# Fitting an antibody to a charged, loop-rich surface

How does an antibody grip a surface where charged side chains lie among exposed backbone and small hydrophobic patches? Each polar group that loses its water needs a new partner, and each nonpolar patch needs a cover of the right shape. That is the problem at this site on an MGMT family protein from the DPANN group.

Target sequence: MAFNEKIWELCKKIPRGRVMTYKLLAEAAGTKAYRAVGNAMNKNPNGLLVCGYGKDMVPCHRVVDSSGHLRGFAHGLNAKARLLRMEGIGIKEDRVVNFKMVTYRFTRKLRKK

Starting antibody Fv: VH: QVQLQESGPGLVKPSETLSLTCTVSGFSITDYDLHWVRQAPGKGLEWLGVIGYDGRTNYNTPFTSRLTISVDTSKNQFSLKLSSVTAADTAVYYCARALGLIIDHWGQGTLVTVSS VL: EIVLTQSPDFQSVTPKEKVTITCRASQSDDSIVHWYQQKPDQSPKLLIKHTSELNSGIPSRFSGSGSGTDFTLTINSLEAEDAATYYCQQFGDNQLTFGQGTKLEIK

Here is the predicted structure of the unmutated complex.
Amino acid sequence: MAFNEKIWELCKKIPRGRVMTYKLLAEAAGTKAYRAVGNAMNKNPNGLLVCGYGKDMVPCHRVVDSSGHLRGFAHGLNAKARLLRMEGIGIKEDRVVNFKMVTYRFTRKLRKK
Amino acid sequence: QVQLQESGPGLVKPSETLSLTCTVSGFSITDYDLHWVRQAPGKGLEWLGVIGYDGRTNYNTPFTSRLTISVDTSKNQFSLKLSSVTAADTAVYYCARALGLIIDHWGQGTLVTVSS
Amino acid sequence: EIVLTQSPDFQSVTPKEKVTITCRASQSDDSIVHWYQQKPDQSPKLLIKHTSELNSGIPSRFSGSGSGTDFTLTINSLEAEDAATYYCQQFGDNQLTFGQGTKLEIK
């Protein structure tokens, strides 16, 4: 599996109502190449605005930096904020509100079942 | 159609454990955070706690020693246990679903009375 | 810990009038609030999310505003079915918190 495809498959697992950081996503992929992960998000062909909800959708709008800043999005930060708000996540001045509480981490409990 | 339904005994004796189950339909409990909220008669809403989609729990501070929230994914159910109850625990208990930090659907509520 | 204080605790209101309910947070986090409506003998329902966004199906006579520590819910032309208790809600300090509630009754 190519690097971008590996990153996109992991990104699909981020549920609605949660965010993940580029750092956590990179660590889940077994890498410290945070910029390469950011580039993969920017090249995502199946974002929510392109293909809607469904099994092929890659939720790159749910990936933010380690401080909760939105940083970038192929369709602009206003669109990223709107998508996150639609999913129940508060955004103020391009930063996730209650960031620690809404950060998703891959867990053993989900992987067991 | 999203539905949540509380069930359990309506009467619990002091010092015993209050136990409730929430059965849900129209969604999978693995996709949402799941909350318990209670309301004493004539009083306001009091948040008890949440179990996240990942099984992690977060409880309201006064309840951390007495409260357990758990899930049964095979039955699409989640549960509340509140130990060492007193009359102050008499309330309507709601289960609820959240998207992010927003509670978007509530159960009908069930009254639990703590009395000798 | 966050405390949400609503004002007033209750109010007797006349249909067609404008009603304003306030919610004040004890700490300034530049946060957002959500509002819930609970009619007598019913479960709460989500009314307003993210301070000012109406939930699906909620009439346009409802509106929300605010920032910092001060938030308001407004009903621009009260209807009889709006007699209910209203709660603001916020998340802060790893806790979900409700205001004490504001009860509206029809005169």
């Amino acid at each position: 599996m190519a690097f971008n495809e590996k990153i996109w498959e992991l990104c699909k697992k981020i549920p609605r109502g949660r965010v993940m950081t580029y750092k956590l996503l990179a660590e889940a992929a077994g890498t410290k190449a945070y910029r390469a992960v950011g580039n993969a998000m920017n090249k995502n062909p199946n974002g929510l605005l392109v293909c809607g909800y469904g099994k092929d959708m890659v939720p790159c709008h749910r990936v933010v930096d380690s401080s909760g800043h939105l940083r970038g999005f192929a369709h602009g930060l206003n669109a990223k904020a709107r998508l996150l708000r639609m999913e129940g996540i508060g955004i103020k001045e391009d930063r996730v509100v209650n960031f620690k509480m809404v950060t998703y981490r891959f867990t053993r409990k989900l992987r067991k079942k | 159609q999203v539905q949540l339904q509380e069930s359990g005994p309506g009467l619990v004796k002091p010092s015993e454990t209050l136990s409730l189950t929430c059965t849900v339909s129209g969604f999978s409990i693995t996709d949402y955070d799941l909350h318990w909220v209670r309301q004493a008669p004539g009083k306001g809403l009091e948040w008890l706690g949440v179990i996240g989609y990942d099984g992690r729990t977060n409880y309201n501070t006064p309840f951390t020693s007495r409260l357990t929230i758990s899930v049964d994914t095979s039955k699409n159910q989640f549960s509340l246990k509140l130990s060492s109850v007193t009359a102050a625990d008499t309330a309507v208990y709601y289960c609820a679903r959240a998207l992010g930090l927003i509670i978007d659907h509530w159960g009908q509520g069930t009254l639990v009375t703590v009395s000798s | 810990e966050i405390v949400l204080t609503q004002s007033p605790d209750f109010q007797s209101v006349t249909p067609k009038e404008k009603v304003t309910i306030t919610c004040r947070a004890s700490q300034s986090d530049d946060s957002i609030v959500h509002w819930y409506q609970q009619k007598p003998d019913q479960s709460p329902k989500l009314l307003i999310k993210h301070t000012s966004e109406l939930n699906s199906g909620i009439p346009s006579r409802f509106s929300g505003s605010g920032s910092g520590t001060d938030f308001t819910l407004t009903i621009n032309s009260l209807e009889a079915e709006d007699a209910a208790t209203y709660y603001c809600q916020q998340f802060g300090d790893n806790q979900l918190t409700f205001g004490q509630g504001t009860k509206l009754e029809i005169k």

All structures and binding outcomes here are computed, not measured. Numbering runs sequentially along each chain, and residues without a VH or VL label belong to the target. Each trial edits the baseline, meaning the best design so far.

## The heavy and light chain loops flanking CDR-H3

Trial 1 is VH D54F + VL H50Y, which according to the structural model decreases binding. VH Asp54, in CDR-H2, only grazes Thr107, Lys109 and Leu110. VL His50, in CDR-L2, hydrogen-bonds to the Arg85 backbone and rests against Arg85, Gly88 and Ile89. A longer tyrosine may not preserve that geometry, but the variant has no reliable pose in which to check.

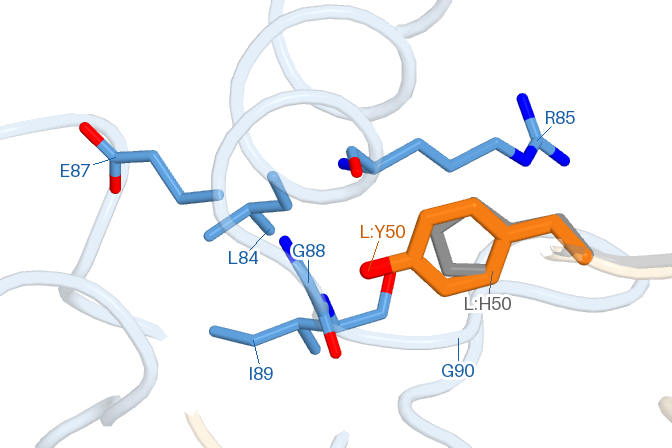
VL H50Y is overlaid on the baseline pose near Arg85, Gly88 and Ile89, with the old side chain gray, the new one orange and target residues blue. Only one of the repeated predictions is pictured each time, with dashes for its possible hydrogen bonds; a bond that most other predictions lack is treated as absent in the text.

Trial 2 sets VH D33N + VL F91P against the baseline: predicted binding is weaker. VH Asp33, in CDR-H1, forms a salt bridge with Arg18. VL Phe91, in CDR-L3, contacts Asn98 and Met101 and hydrogen-bonds to Asn98 through its backbone. The edits remove a negative charge and an aromatic ring together, and with the new pose uncertain, either could be responsible.

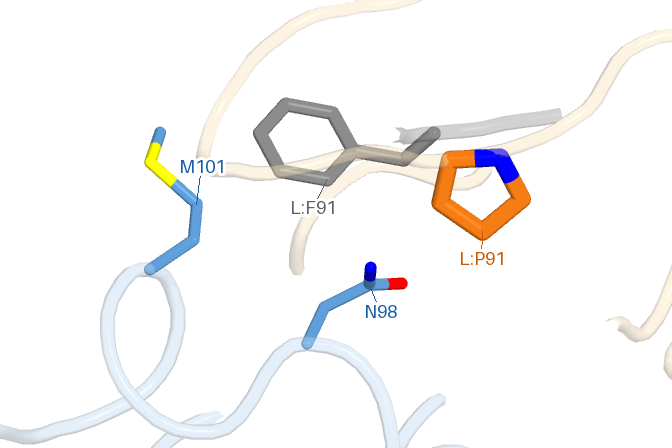
VL F91P is overlaid on the baseline pose beside Asn98 and Met101.

Applied to the baseline in trial 3, VH D54I + VL N94K is predicted to disfavor binding. Both original residues are peripheral, with VL Asn94 in CDR-L3 just brushing Met101. A lysine might be unwelcome near Lys100, but no dependable pose emerges, and the old contacts explain little.

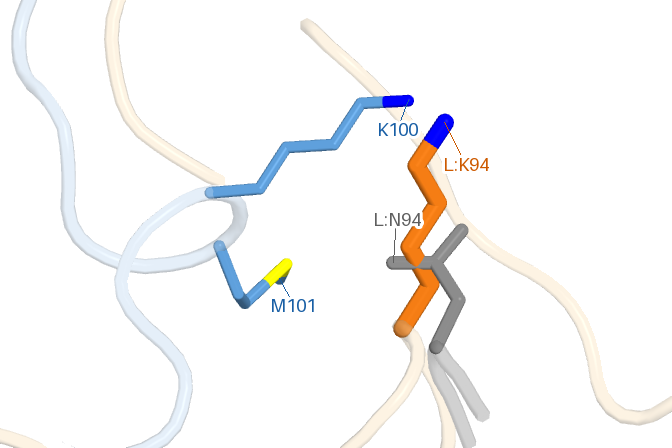
VL N94K is placed on the baseline pose near Lys100 and Met101.

In trial 4, the computed outcome for VH G55H + VH N58Y, compared with the baseline, is a large gain. Both positions lie in CDR-H2. VH Asn58 scarcely reaches Met101, whereas VH Tyr58 packs against it, plausibly because an aromatic face suits methionine's flexible, polarizable side chain. Neither glycine nor histidine at VH 55 holds a steady target contact, though an effect on loop shape cannot be excluded.

The light chain also adjusts. VL Asp29 gains a backbone hydrogen bond to Lys92 and VL Ile32 settles on Gly90, while VL Asp30 loses its salt bridge to Lys92 and VL Phe91 stops packing against Asn98. Both edits are carried forward.

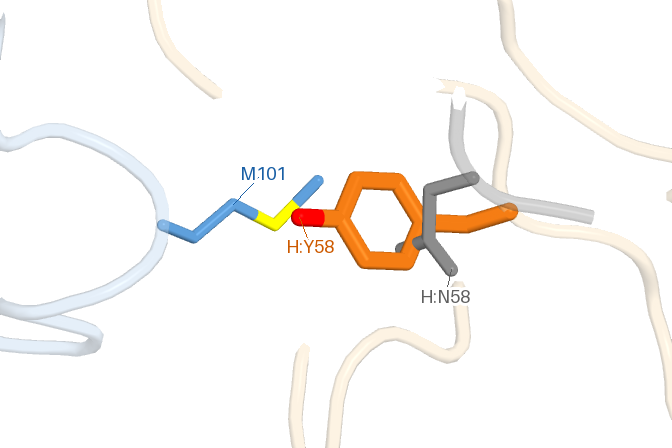
VH N58Y is shown with Met101.

## CDR-L1 and the contacts around Gly90 and Arg18

If VL I32V + VL F91P is applied, as in trial 5, binding is expected to fall sharply. In the baseline, VL Ile32 of CDR-L1 covers Gly90 and VL Phe91 lies against Met101. Both replacements are smaller and could leave gaps, although the model cannot place this variant with confidence.

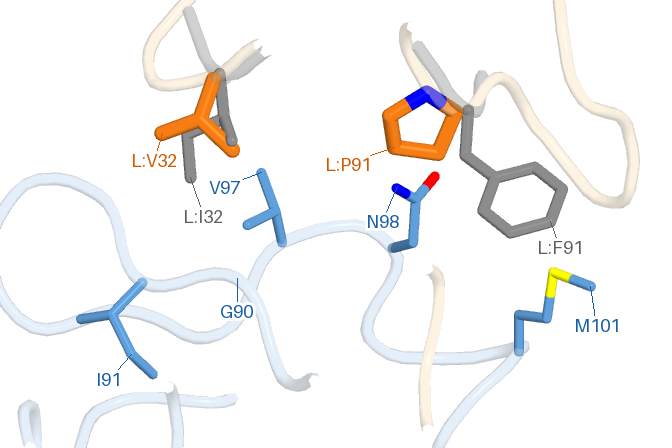
VL I32V + VL F91P is overlaid on the baseline pose near Gly90, Val97, Asn98 and Met101.

According to the structural model, VH D33Q + VL D30I in trial 6 greatly decreases binding. Glutamine is longer than aspartate and neutral, so it cannot keep the salt bridge to Arg18. VL Asp30 now only skims Lys92 and Val97, which makes the heavy chain edit the likelier cause, but there is no trustworthy pose to support this.

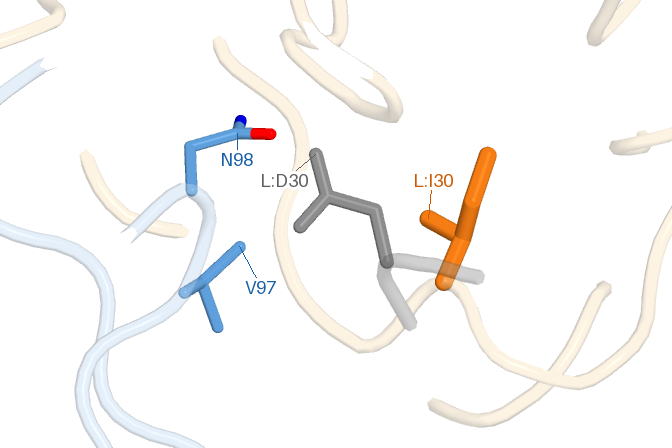
VL D30I is shown near Val97 and Asn98.

## CDR-H3 and its neighbors, from Arg16 to Val102

Trial 7 compares VH L101D + VL F91P with the baseline: modelled binding is far weaker. VH Leu101, in CDR-H3, makes a backbone-to-backbone hydrogen bond with Gly88 and nestles among Asn98, Met101 and Val102. Burying a carboxylate there would probably cost hydration with no positive partner in return. The VL Phe91 ring beside Met101 is also removed, and the new contacts are unresolved.

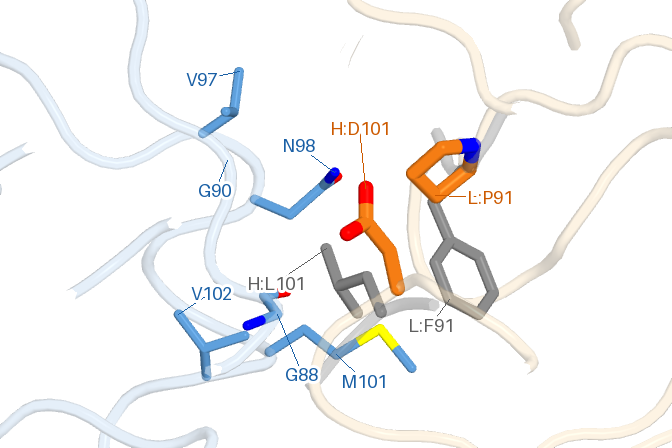
VH L101D + VL F91P is placed on the baseline pose among Gly88, Asn98, Met101 and Val102.

Applied to the baseline in trial 8, VH L99R + VH I102R strongly disfavors predicted binding. Within CDR-H3, VH Leu99 leans on Arg16 and Glu87, and VH Ile102 covers Gly88. Arginine could in principle pair with Glu87, but no convincing pose appears. Two long cations may be hard to accommodate so close to Arg16 and Arg85.

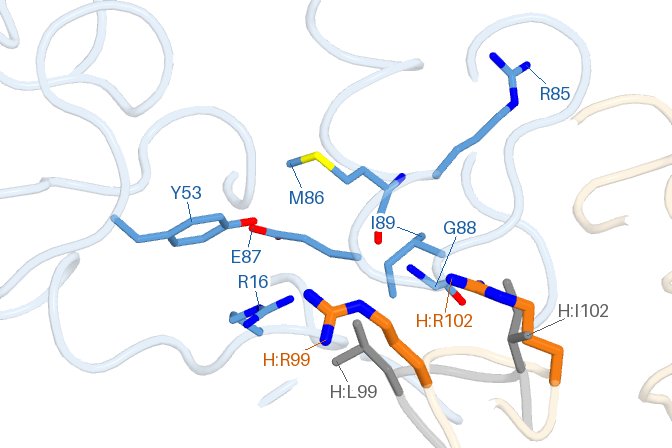
VH L99R + VH I102R is overlaid on the baseline pose near Arg16, Arg85, Glu87 and Gly88.

In trial 9, the predicted outcome for VH L101N + VL I32V, relative to the baseline, is a large loss. A polar amide replaces the leucine touching Asn98, Met101 and Val102, while valine shortens the side chain over Gly90. Without a settled pose or a single-edit variant, their effects cannot be separated.

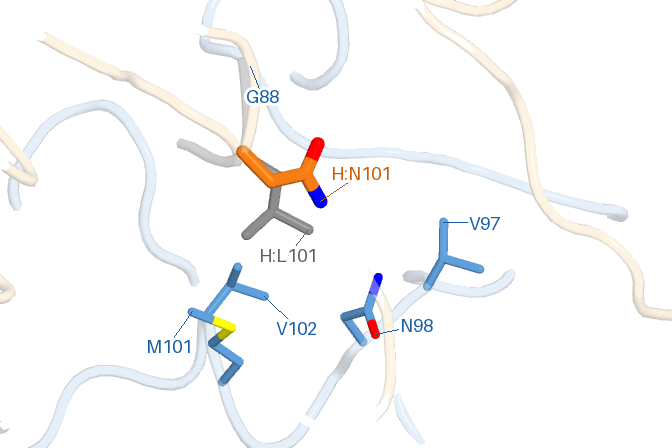
VH L101N is placed on the baseline pose near Gly88, Asn98, Met101 and Val102.

If the baseline receives VH L99Y + VL D30E, as in trial 10, computed binding drops steeply. VL D30E keeps the charge at a position with only glancing contacts. VH L99Y puts a broad, rigid ring where leucine fits against Arg16 and Glu87. Crowding is a reasonable guess, though the variant's placement is uncertain.

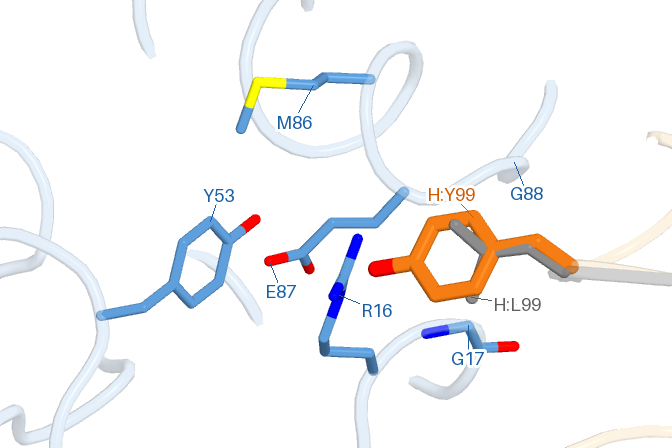
VH L99Y is overlaid on the baseline pose beside Arg16, Gly17 and Glu87.

Trial 11 is VH D33N + VH L101D, which the structural model says greatly decreases binding. Net charge is unchanged, but a carboxylate leaves its partner Arg18 and another appears where leucine meets Met101 and Val102. No reliable pose results. The location of a charge seems to matter more than the total.

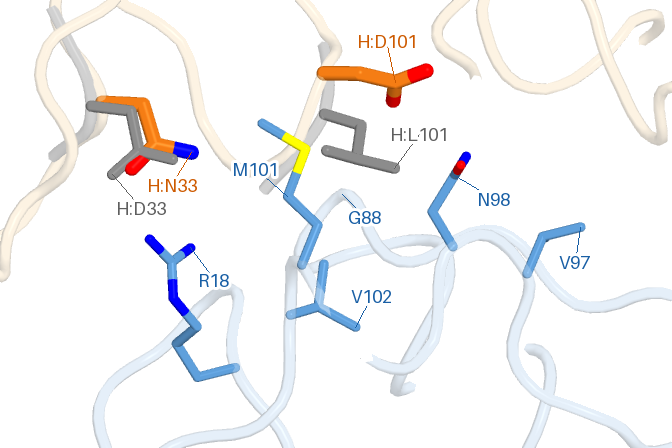
VH D33N + VH L101D is placed on the baseline pose with Arg18, Asn98, Met101 and Val102.

Trial 12 weighs VH D33N + VL I32Y against the baseline: predicted binding is much weaker. The charge facing Arg18 is again removed, and tyrosine may be too bulky for isoleucine's place against Gly90, where the binder approaches the target backbone directly. The model offers no firm pose to distinguish these explanations.

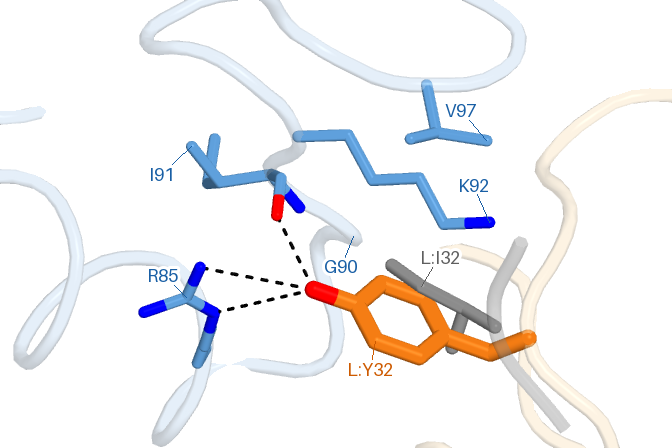
VL I32Y is shown near Gly90, Lys92 and Val97.

## The loops around Asn98 and Met101

Applied to the baseline in trial 13, VH L101N + VL F91P is predicted to favor binding strongly. VH Asn101 keeps the backbone bond to Gly88 and trades leucine's packing for a hydrogen bond to Asn98. VL Pro91 sits against Val97 and Asn98, whereas phenylalanine lay on Met101.

Elsewhere, VH Val50 now meets Met101, VH Leu99 reaches Gly17, and the VL Asp93 backbone bonds to Asn98. VH Tyr53 gives up a hydrogen bond to Arg18 and its contact with Tyr104, and VL Asp29 loses its bond to Lys92.

Each edit has appeared in losing pairs, so context evidently matters. Those losses may stem from the partner edits, or asparagine and proline may need each other to fit around Asn98. Both join the baseline.

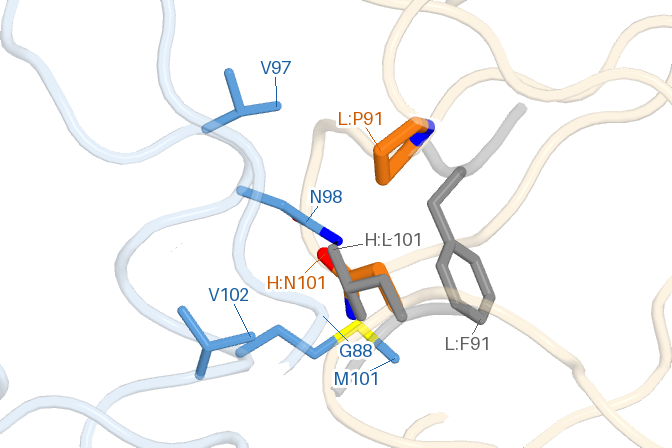
VH L101N + VL F91P is shown with Gly88, Val97, Asn98 and Met101.

In trial 14, the modelled outcome for VL N94Y + VL L96I, against this new baseline, is a large loss. VL Asn94 bonds to Asn98 through its backbone, rests on Lys100 and hydrogen-bonds to the Met101 backbone. Tyrosine instead bonds to the Lys100 backbone and packs against Lys100 and Met101. At VL 96, a faint contact shifts from Asn98 to Met101.

VL Pro91 gains a backbone bond to Asn98, but VL Gln95 loses its own, and VL Ile32 leaves Gly90. The added ring apparently fails to repay the disturbance to CDR-L3's hydrogen bonds.

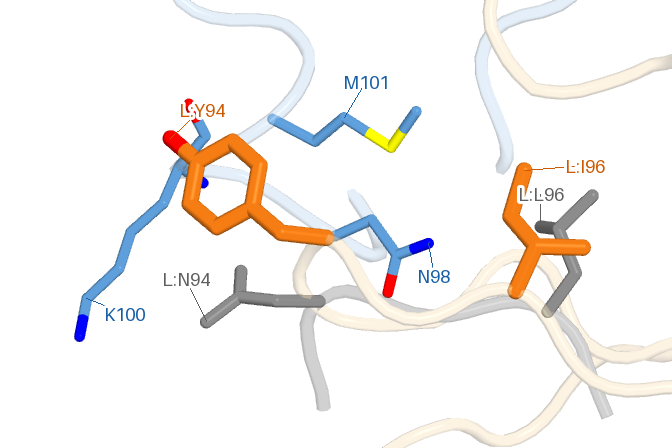
VL N94Y + VL L96I is shown beside Asn98, Lys100 and Met101.

If VH V50L + VL H50M is applied, as in trial 15, binding is expected to go far down. VH Val50, in CDR-H2, already touches Met101, so leucine may overfill the space. Methionine cannot reproduce the hydrogen bond from VL His50 to the Arg85 backbone. Both readings are tentative because the pose is unresolved.

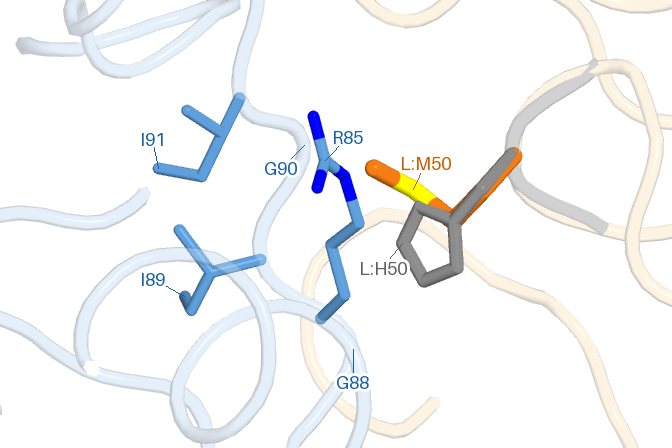
VL H50M is overlaid on the baseline pose near Arg85, Gly88 and Ile89.

According to the structural model, VH N101D + VL Q95S in trial 16 sharply decreases binding. VH Asn101 bonds to Gly88 and Asn98, and although aspartate matches its shape, it adds a charge and lacks the amide's hydrogen-bond donor. VL Gln95 reaches Asn98 through its backbone, which serine could in principle also do. That points toward the aspartate, though no clear pose confirms it.

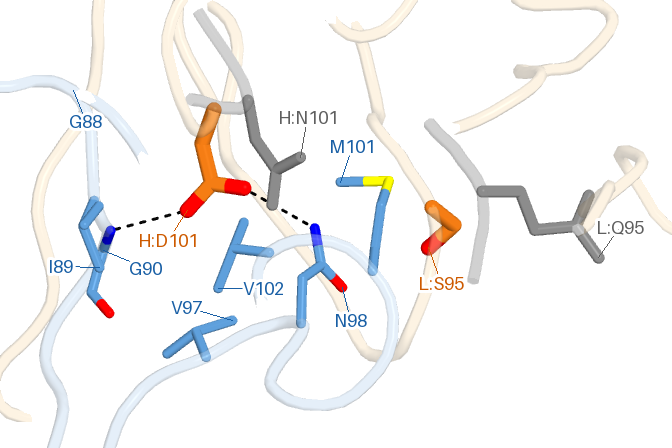
VH N101D + VL Q95S is shown near Gly88, Asn98, Met101 and Val102.

## The whole interface

The best design comes from trial 13. It carries VH G55H + VH N58Y + VH L101N + VL F91P, has a confidently modelled interface, and is predicted to bind far better than the start.

Its sequence: VH: QVQLQESGPGLVKPSETLSLTCTVSGFSITDYDLHWVRQAPGKGLEWLGVIGYDHRTYYNTPFTSRLTISVDTSKNQFSLKLSSVTAADTAVYYCARALGNIIDHWGQGTLVTVSS VL: EIVLTQSPDFQSVTPKEKVTITCRASQSDDSIVHWYQQKPDQSPKLLIKHTSELNSGIPSRFSGSGSGTDFTLTINSLEAEDAATYYCQQPGDNQLTFGQGTKLEIK

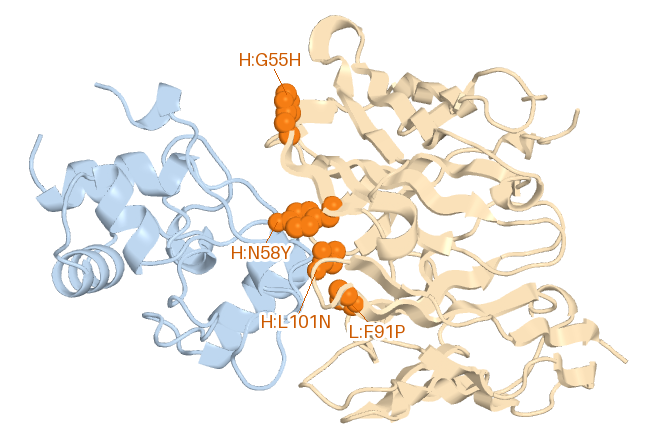
The final complex has the target in pale blue, the binder in pale orange and the side chains changed from the start as orange spheres.

The predictions favor a binder that surrounds Asn98 with neutral hydrogen-bonding groups: asparagine at VH 101 and the backbone of VL 93 to 95, with a compact proline at VL 91 alongside. They favor covering Met101 with an aromatic ring at VH 58 and a small valine at VH 50. Since every edit came in a pair, these preferences are best supported in the combinations tried.

Around that center, the favored design keeps an acid at VH 33 for Arg18, tyrosines at VH 32 and VH 53 bonding to Arg16, and histidine at VL 50 for the Arg85 backbone. Branched aliphatic side chains at VH 99, VH 102 and VL 32 lie over Gly17, Gly88 and Gly90, respectively.

The predictions argue against neutralizing VH Asp33, putting aspartate at VH 101 or arginines at VH 99 and VH 102, enlarging VH Leu99, resizing VL Ile32, and replacing VL His50 or VL Asn94. At this site they generally reward a close fit and well-matched polar groups over added bulk.